Scientist: How does a small protein grip a helical surface where greasy side chains sit among polar and charged ones? The target is an HPt domain-containing protein from Hydrogenovibrio.

Target sequence: MLKEVIGEDLKEILEVFLQTAPGELAAIQQAFDQQDQAGLRLHSHTLKGSAANVGATGLSLQAKKVEDAVKANDLSSVGEDIQQIEETLSAVLQALQDYINKI

Starting 84-residue minibinder: SEIAAIIVELAREDGQLMYYMLLRVLLRELGEERFIEMIESMTPEEFLEEQKRFNKDFDFDEDDEREVKEALRRVRERIRELLQ

In silico complex, binder last:
Amino acid sequence: MLKEVIGEDLKEILEVFLQTAPGELAAIQQAFDQQDQAGLRLHSHTLKGSAANVGATGLSLQAKKVEDAVKANDLSSVGEDIQQIEETLSAVLQALQDYINKI
Amino acid sequence: SEIAAIIVELAREDGQLMYYMLLRVLLRELGEERFIEMIESMTPEEFLEEQKRFNKDFDFDEDDEREVKEALRRVRERIRELLQ
Repeated sequence: MLKEVIGEDLKEILEVFLQTAPGELAAIQQAFDQQDQAGLRLHSHTLKGSAANVGATGLSLQAKKVEDAVKANDLSSVGEDIQQIEETLSAVLQALQDYINKI
Repeated sequence: SEIAAIIVELAREDGQLMYYMLLRVLLRELGEERFIEMIESMTPEEFLEEQKRFNKDFDFDEDDEREVKEALRRVRERIRELLQ
């Protein structure tokens, strides 16, 4: 789906993801550390949508877990979920950078 | 094009790429003149339906639906400012 609609002139949208996703993760971590549930929901929601858009379905589902945990008022697994997001985002960023470098 | 730049700028400000990717694809497929005509005539509900077709595997919640409609409004406002 995403690959079929992305041409060379759309790489600028992918570059926006590369530039902004690390900041969203940092905001998720900060909100969790400060017990800011509204911030946690906001930034996990944003990452969920942005990840889905670039085809990073696994990352999107991981962000969704954090968002759902906040909606359910049960943050017991969020620390582990954030660690998983960190690992997956690192791999996604590298893959997207490699893809952009080849086109 | 200045319209493409507006879409990218809004994507960067909002951090939500999904809604602006569809708009960018539509701009490419329609060209500027038809894109502007579409943006001015399309209702928020019609744009939401197009977004759901574009991302049919994505689970849109109430926040997503509101944000899709807001993205249309923001692009429309910026294009109107450009054309003044």

Colleague: It has to match shape and charge together. Every structure and effect here is computed by a predictive model, not measured. Each mutant of the binder is compared with the incumbent, the best design so far.

Scientist: Take M to L at position 18 with D to K at 63. M18 touches target N53, and D63 forms a salt bridge with target R41. What affinity change is expected?

Colleague: A decrease, with no reliable binding pose. Lysine may repel R41, but either substitution could be responsible.

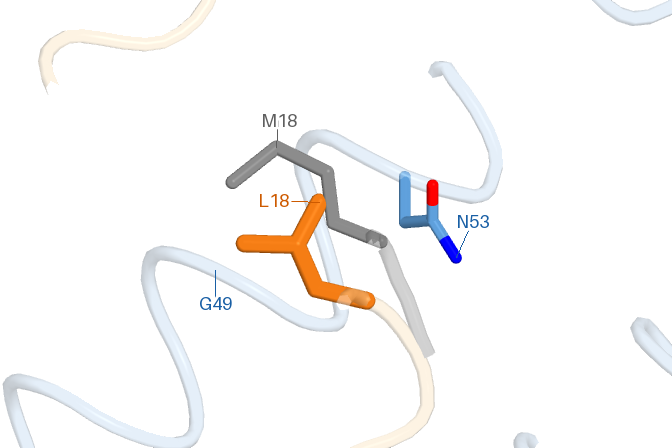
M to L at position 18, with the old side chain gray, the new one orange, and target G49 and N53 blue. These views use one predicted model apiece and draw its polar contacts as dashes; only those that persist from model to model count as bonds in the text.

Scientist: Binder R12 touches target V16 and hydrogen-bonds to Q19; binder L17 lies against target I13, V16, F17, S50 and N53. True or false: R to D at position 12 with L to V at 17 costs binding.

Colleague: True, as predicted, and the pose is uncertain. Both side chains shorten, so either might lose its reach.

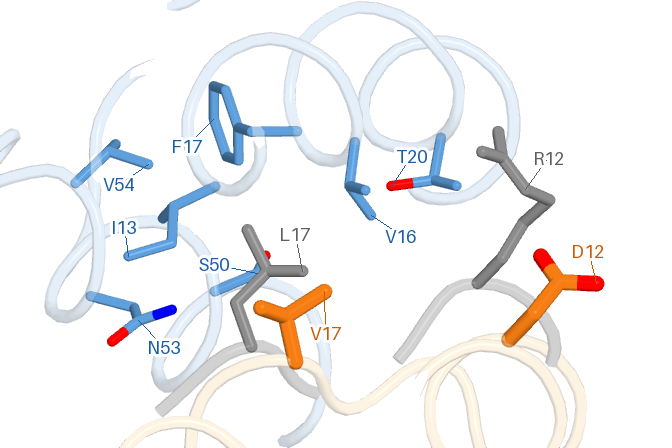
R to D at position 12 and L to V at 17, near target I13, V16 and F17.

Scientist: Judge V to N at position 25, where the second helix meets target V5. Does binding drop?

Colleague: Yes, predicted binding drops, with no dependable pose. A polar amide probably suits that greasy contact poorly.

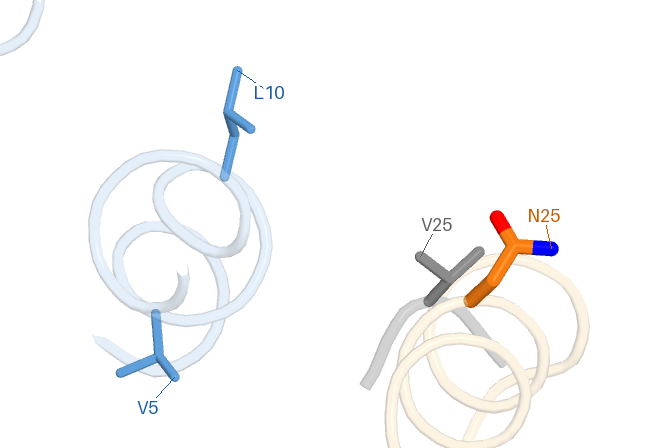
V to N at position 25, near target V5 and L10.

Scientist: Briefly, what should L to G at position 30 do? That leucine has no steady target contact.

Colleague: It is expected to diminish binding. Contacts don't explain this, though glycine may loosen the second helix.

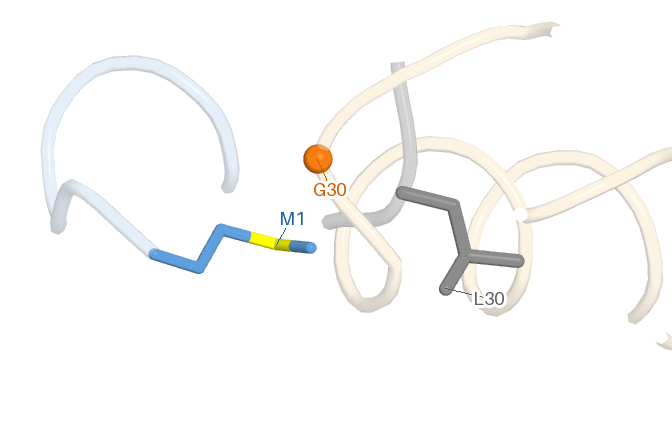
L to G at position 30, with target M1.

Scientist: Binder E67 hydrogen-bonds to target H45 and rests against it. Is binding better or worse with E to A at position 67?

Colleague: Worse, the model predicts, without a clear pose. Alanine's side chain cannot make that bond, a plausible cause.

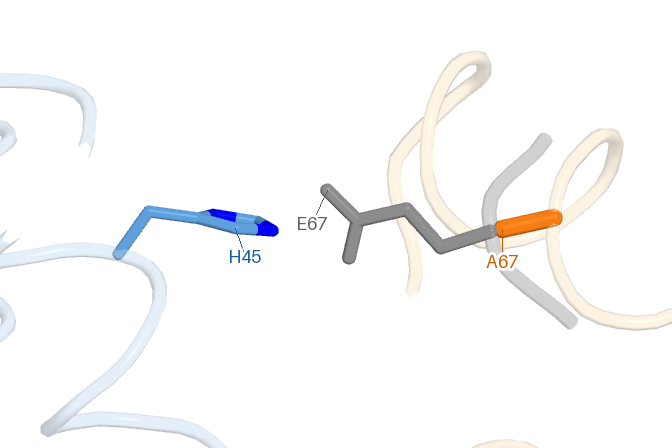
E to A at position 67, near target H45.

Scientist: What change is expected from M to I at position 21 with E to T at 67? M21 touches target I13 and N53, while binder E67 holds target H45.

Colleague: A decrease, with the placement unresolved. Both newcomers branch near the backbone, which helices tend to dislike, but their effects can't be separated.

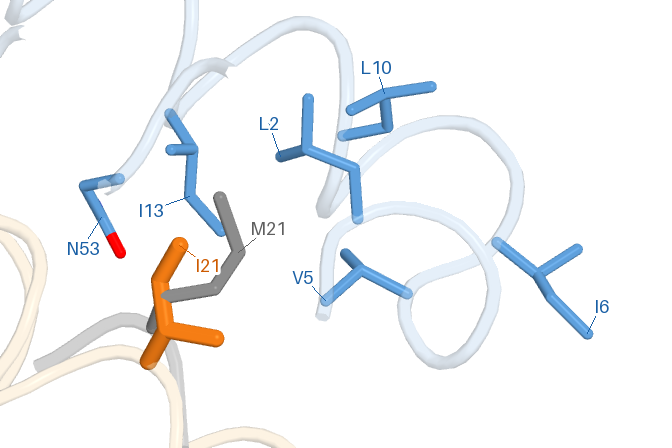
M to I at position 21, near target V5, I13 and N53.

Scientist: Binder F58, in a loop, covers target K48, G49 and A52. True or false: F to Y at position 58 costs binding.

Colleague: False; predicted binding improves, and this becomes the incumbent. Tyrosine covers the same residues, so contacts don't explain the gain. Its hydroxyl may suit the partly polar surroundings.

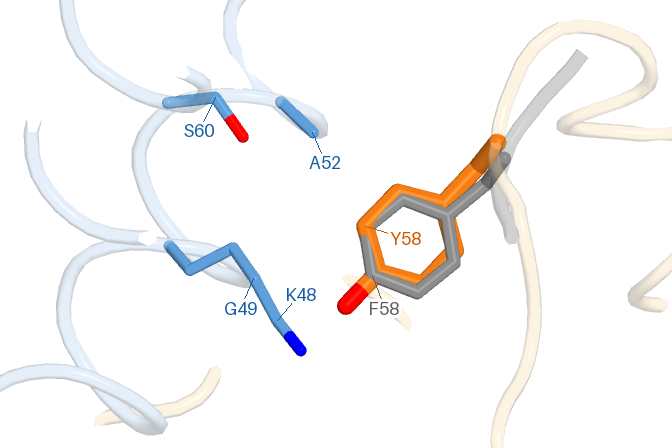
F to Y at position 58, near target K48, G49 and A52.

Scientist: Judge Y to E at position 58, on that same patch. Does binding drop?

Colleague: Yes, sharply in the prediction, and no trustworthy pose emerges. Despite target K48 nearby, a negative charge apparently cannot replace the ring.

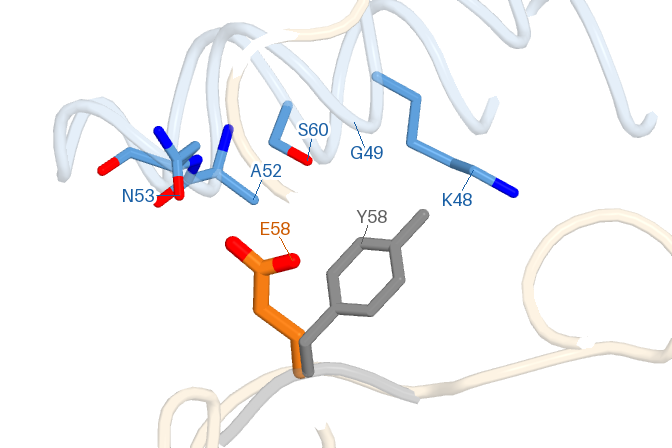
Y to E at position 58, overlaid on the earlier pose near target K48, G49 and A52.

Scientist: What is the expected effect of Y to F at position 58 with E to K at 67, altering that ring and the partner of target H45?

Colleague: Greatly diminished binding, with no settled pose. The reversion undoes a gain, and lysine probably pairs poorly with the histidine.

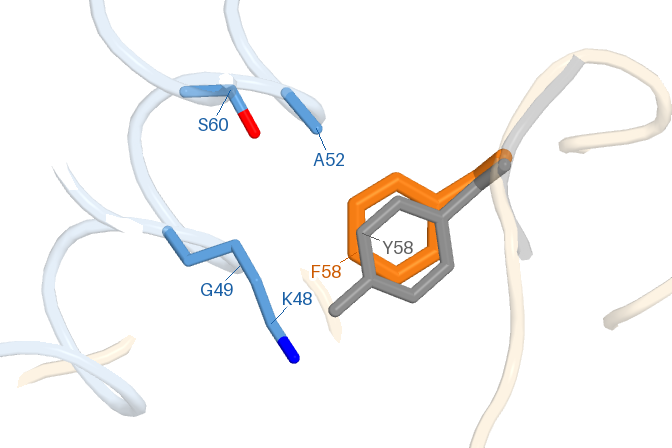
Y to F at position 58, overlaid on the earlier pose near target K48, G49 and A52.

Scientist: Binder D61 forms salt bridges with target K48 and K71, close to the target's own E67. Better or worse with D to N at position 61?

Colleague: Far worse, by prediction, and the pose is doubtful. This incumbent may depend on those bridges.

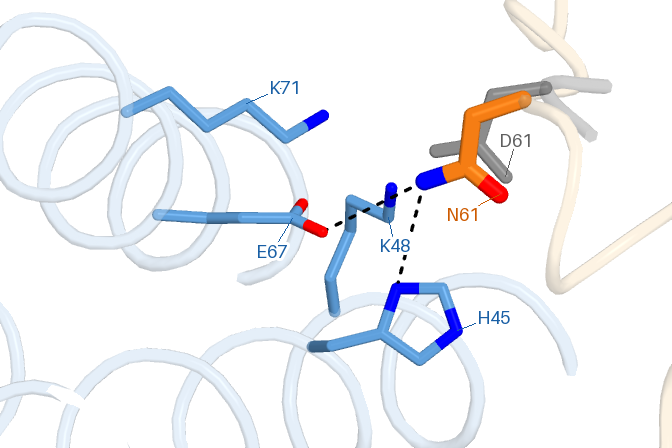
D to N at position 61, near target K48, E67 and K71.

Scientist: What affinity change is expected from D to H at position 63, the partner of target R41?

Colleague: A large decrease, without a convincing pose. Losing the negative charge opposite that arginine is the likely reason.

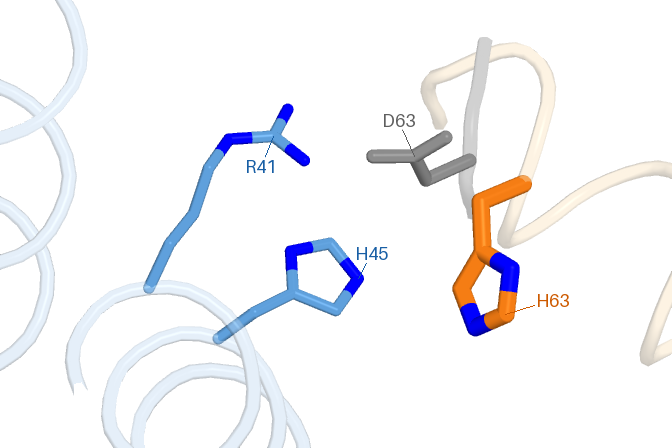
D to H at position 63, near target R41 and H45.

Scientist: True or false: Y to N at position 58, over target K48, G49 and A52, costs binding.

Colleague: True, modelled binding falls and the placement is unclear. A small polar group seems unable to stand in for the aromatic surface.

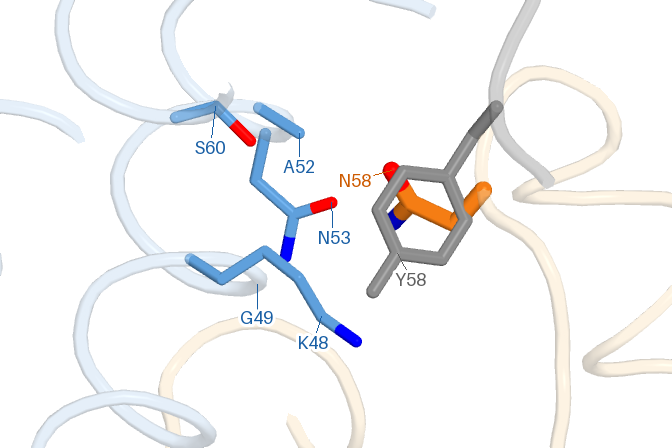
Y to N at position 58, near target K48, G49 and A52.

Scientist: Judge R to M at position 12 with R to Y at 28. R12 contacts target V16 and Q19; R28 pairs with target D9. Does binding drop?

Colleague: Yes, a steep drop is predicted, with no reliable pose. The lost salt bridge to D9 may matter, but neither substitution is isolated.

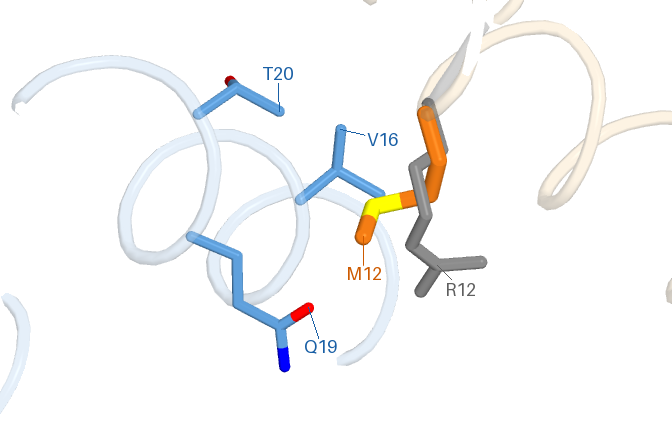
R to M at position 12, near target V16, Q19 and T20.

Scientist: In short, what should E to Q at position 67 do, opposite target H45?

Colleague: It is expected to diminish binding. Glutamine keeps the hydrogen bond but loses the packing against H45, and other contacts shift, with binder M21 trading target L10 for V5. The charge itself may help here.

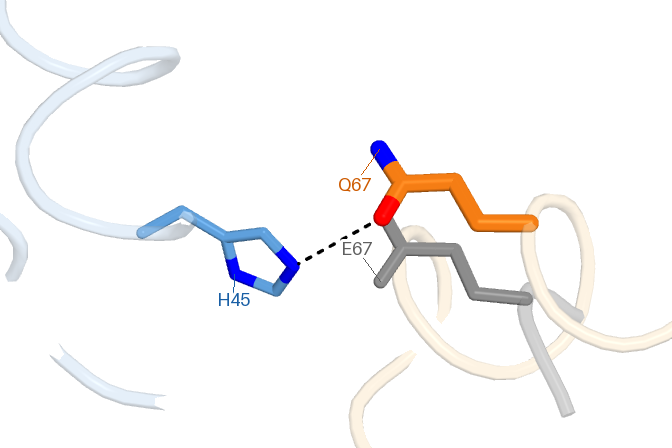
E to Q at position 67, near target H45.

Scientist: The binder's loop residue Q16 hydrogen-bonds to the backbone of target H45 and touches T46 and G49. Better or worse with Q to N at position 16?

Colleague: Better, the model predicts, so it becomes the incumbent. Asparagine stays against target T46 and bonds to S50, while binder R24 and R28 gain bonds to the target backbone. The shorter amide may seat the loop more comfortably.

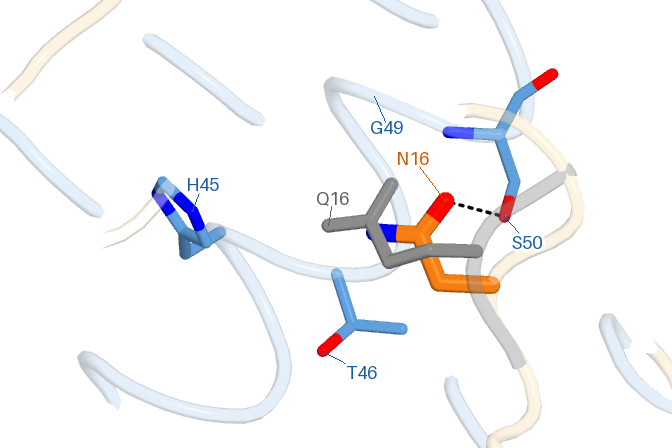
Q to N at position 16, near target H45, T46 and S50.

Scientist: What change is expected from M to T at position 18 with N to M at 55? M18 touches target G49 and N53, and binder N55 hydrogen-bonds to that N53.

Colleague: An increase, and both carry forward. T18 hydrogen-bonds to the backbone of target G49 and S50, and through its own backbone to N53, against which M55 now rests. Either the bonds or the packing could account for it.

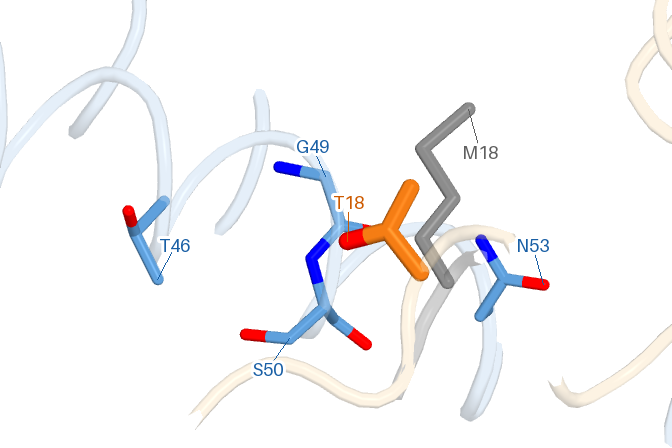
M to T at position 18, near target G49, S50 and N53.

Scientist: Binder L17 now touches target V16, F17, S50 and N53, and D61 still bridges target K48 and K71. True or false: L to I at position 17 with D to N at 61 costs binding.

Colleague: False; predicted binding rises, making this the incumbent. I17 trades target F17 for I13. N61 hydrogen-bonds to target E67, binder D64 picks up target K48, and binder R12 loses its bond to target Q19. Alone, on the earlier incumbent, the substitution at 61 fares far worse, so perhaps isoleucine or the intervening changes compensate.

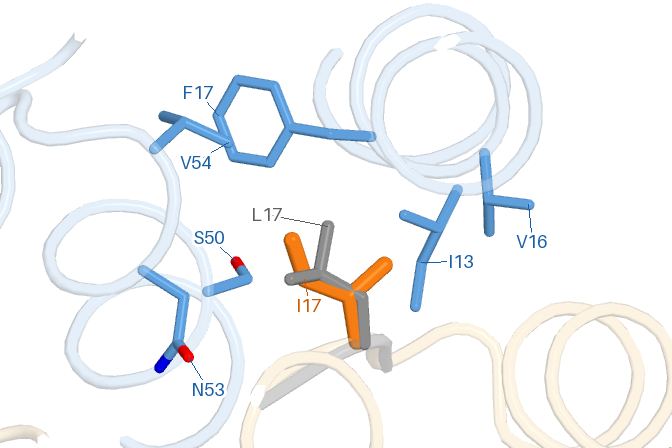
L to I at position 17, near target I13, V16, F17 and N53.

Scientist: Judge A to L at position 11, where the first helix just grazes target I13 and V16. Does binding drop?

Colleague: Yes, heavily, in the prediction. Leucine settles against both, but binder I17 loses them, and binder T18 loses its bond to target S50. The extra bulk probably displaces the loop.

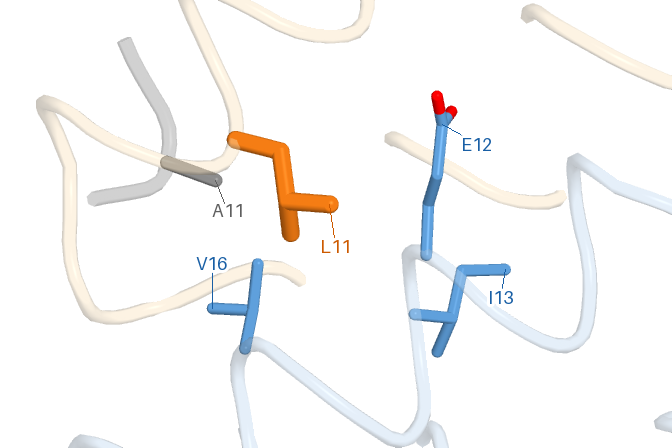
A to L at position 11, near target E12, I13 and V16.

Scientist: Which design is best overall?

Colleague: The one carrying Q to N at position 16, L to I at 17, M to T at 18, N to M at 55, F to Y at 58 and D to N at 61. It is predicted to bind far better than the start, with a confidently modelled interface.

Its sequence: SEIAAIIVELAREDGNITYYMLLRVLLRELGEERFIEMIESMTPEEFLEEQKRFMKDYDFNEDDEREVKEALRRVRERIRELLQ

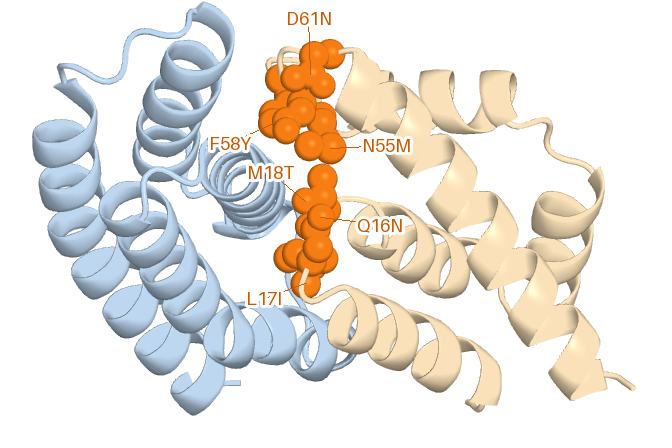
The final complex, with the target pale blue, the binder pale orange and the substituted side chains as orange spheres.

Scientist: So what does this target want?

Colleague: The predictions favor a compact binder loop against the target stretch from T46 to N53: a short amide at 16, a branched hydrophobe at 17 and a small hydroxyl at 18, though the last two, like methionine at 55, improve only in paired substitutions. They favor an aromatic ring at 58, preferably tyrosine, over target G49 and A52, and nonpolar side chains at 21 and 25 toward the target's V5 and I13 patch.

Around these, they favor aspartate at 63 for target R41, glutamate at 67 for target H45, and probably arginine at 28 for target D9. They argue against bulk at 11, glycine at 30 and removing the ring at 58. Neutralizing 61 depends on context, and is favored only alongside the other loop changes, with binder D64 pairing with target K48.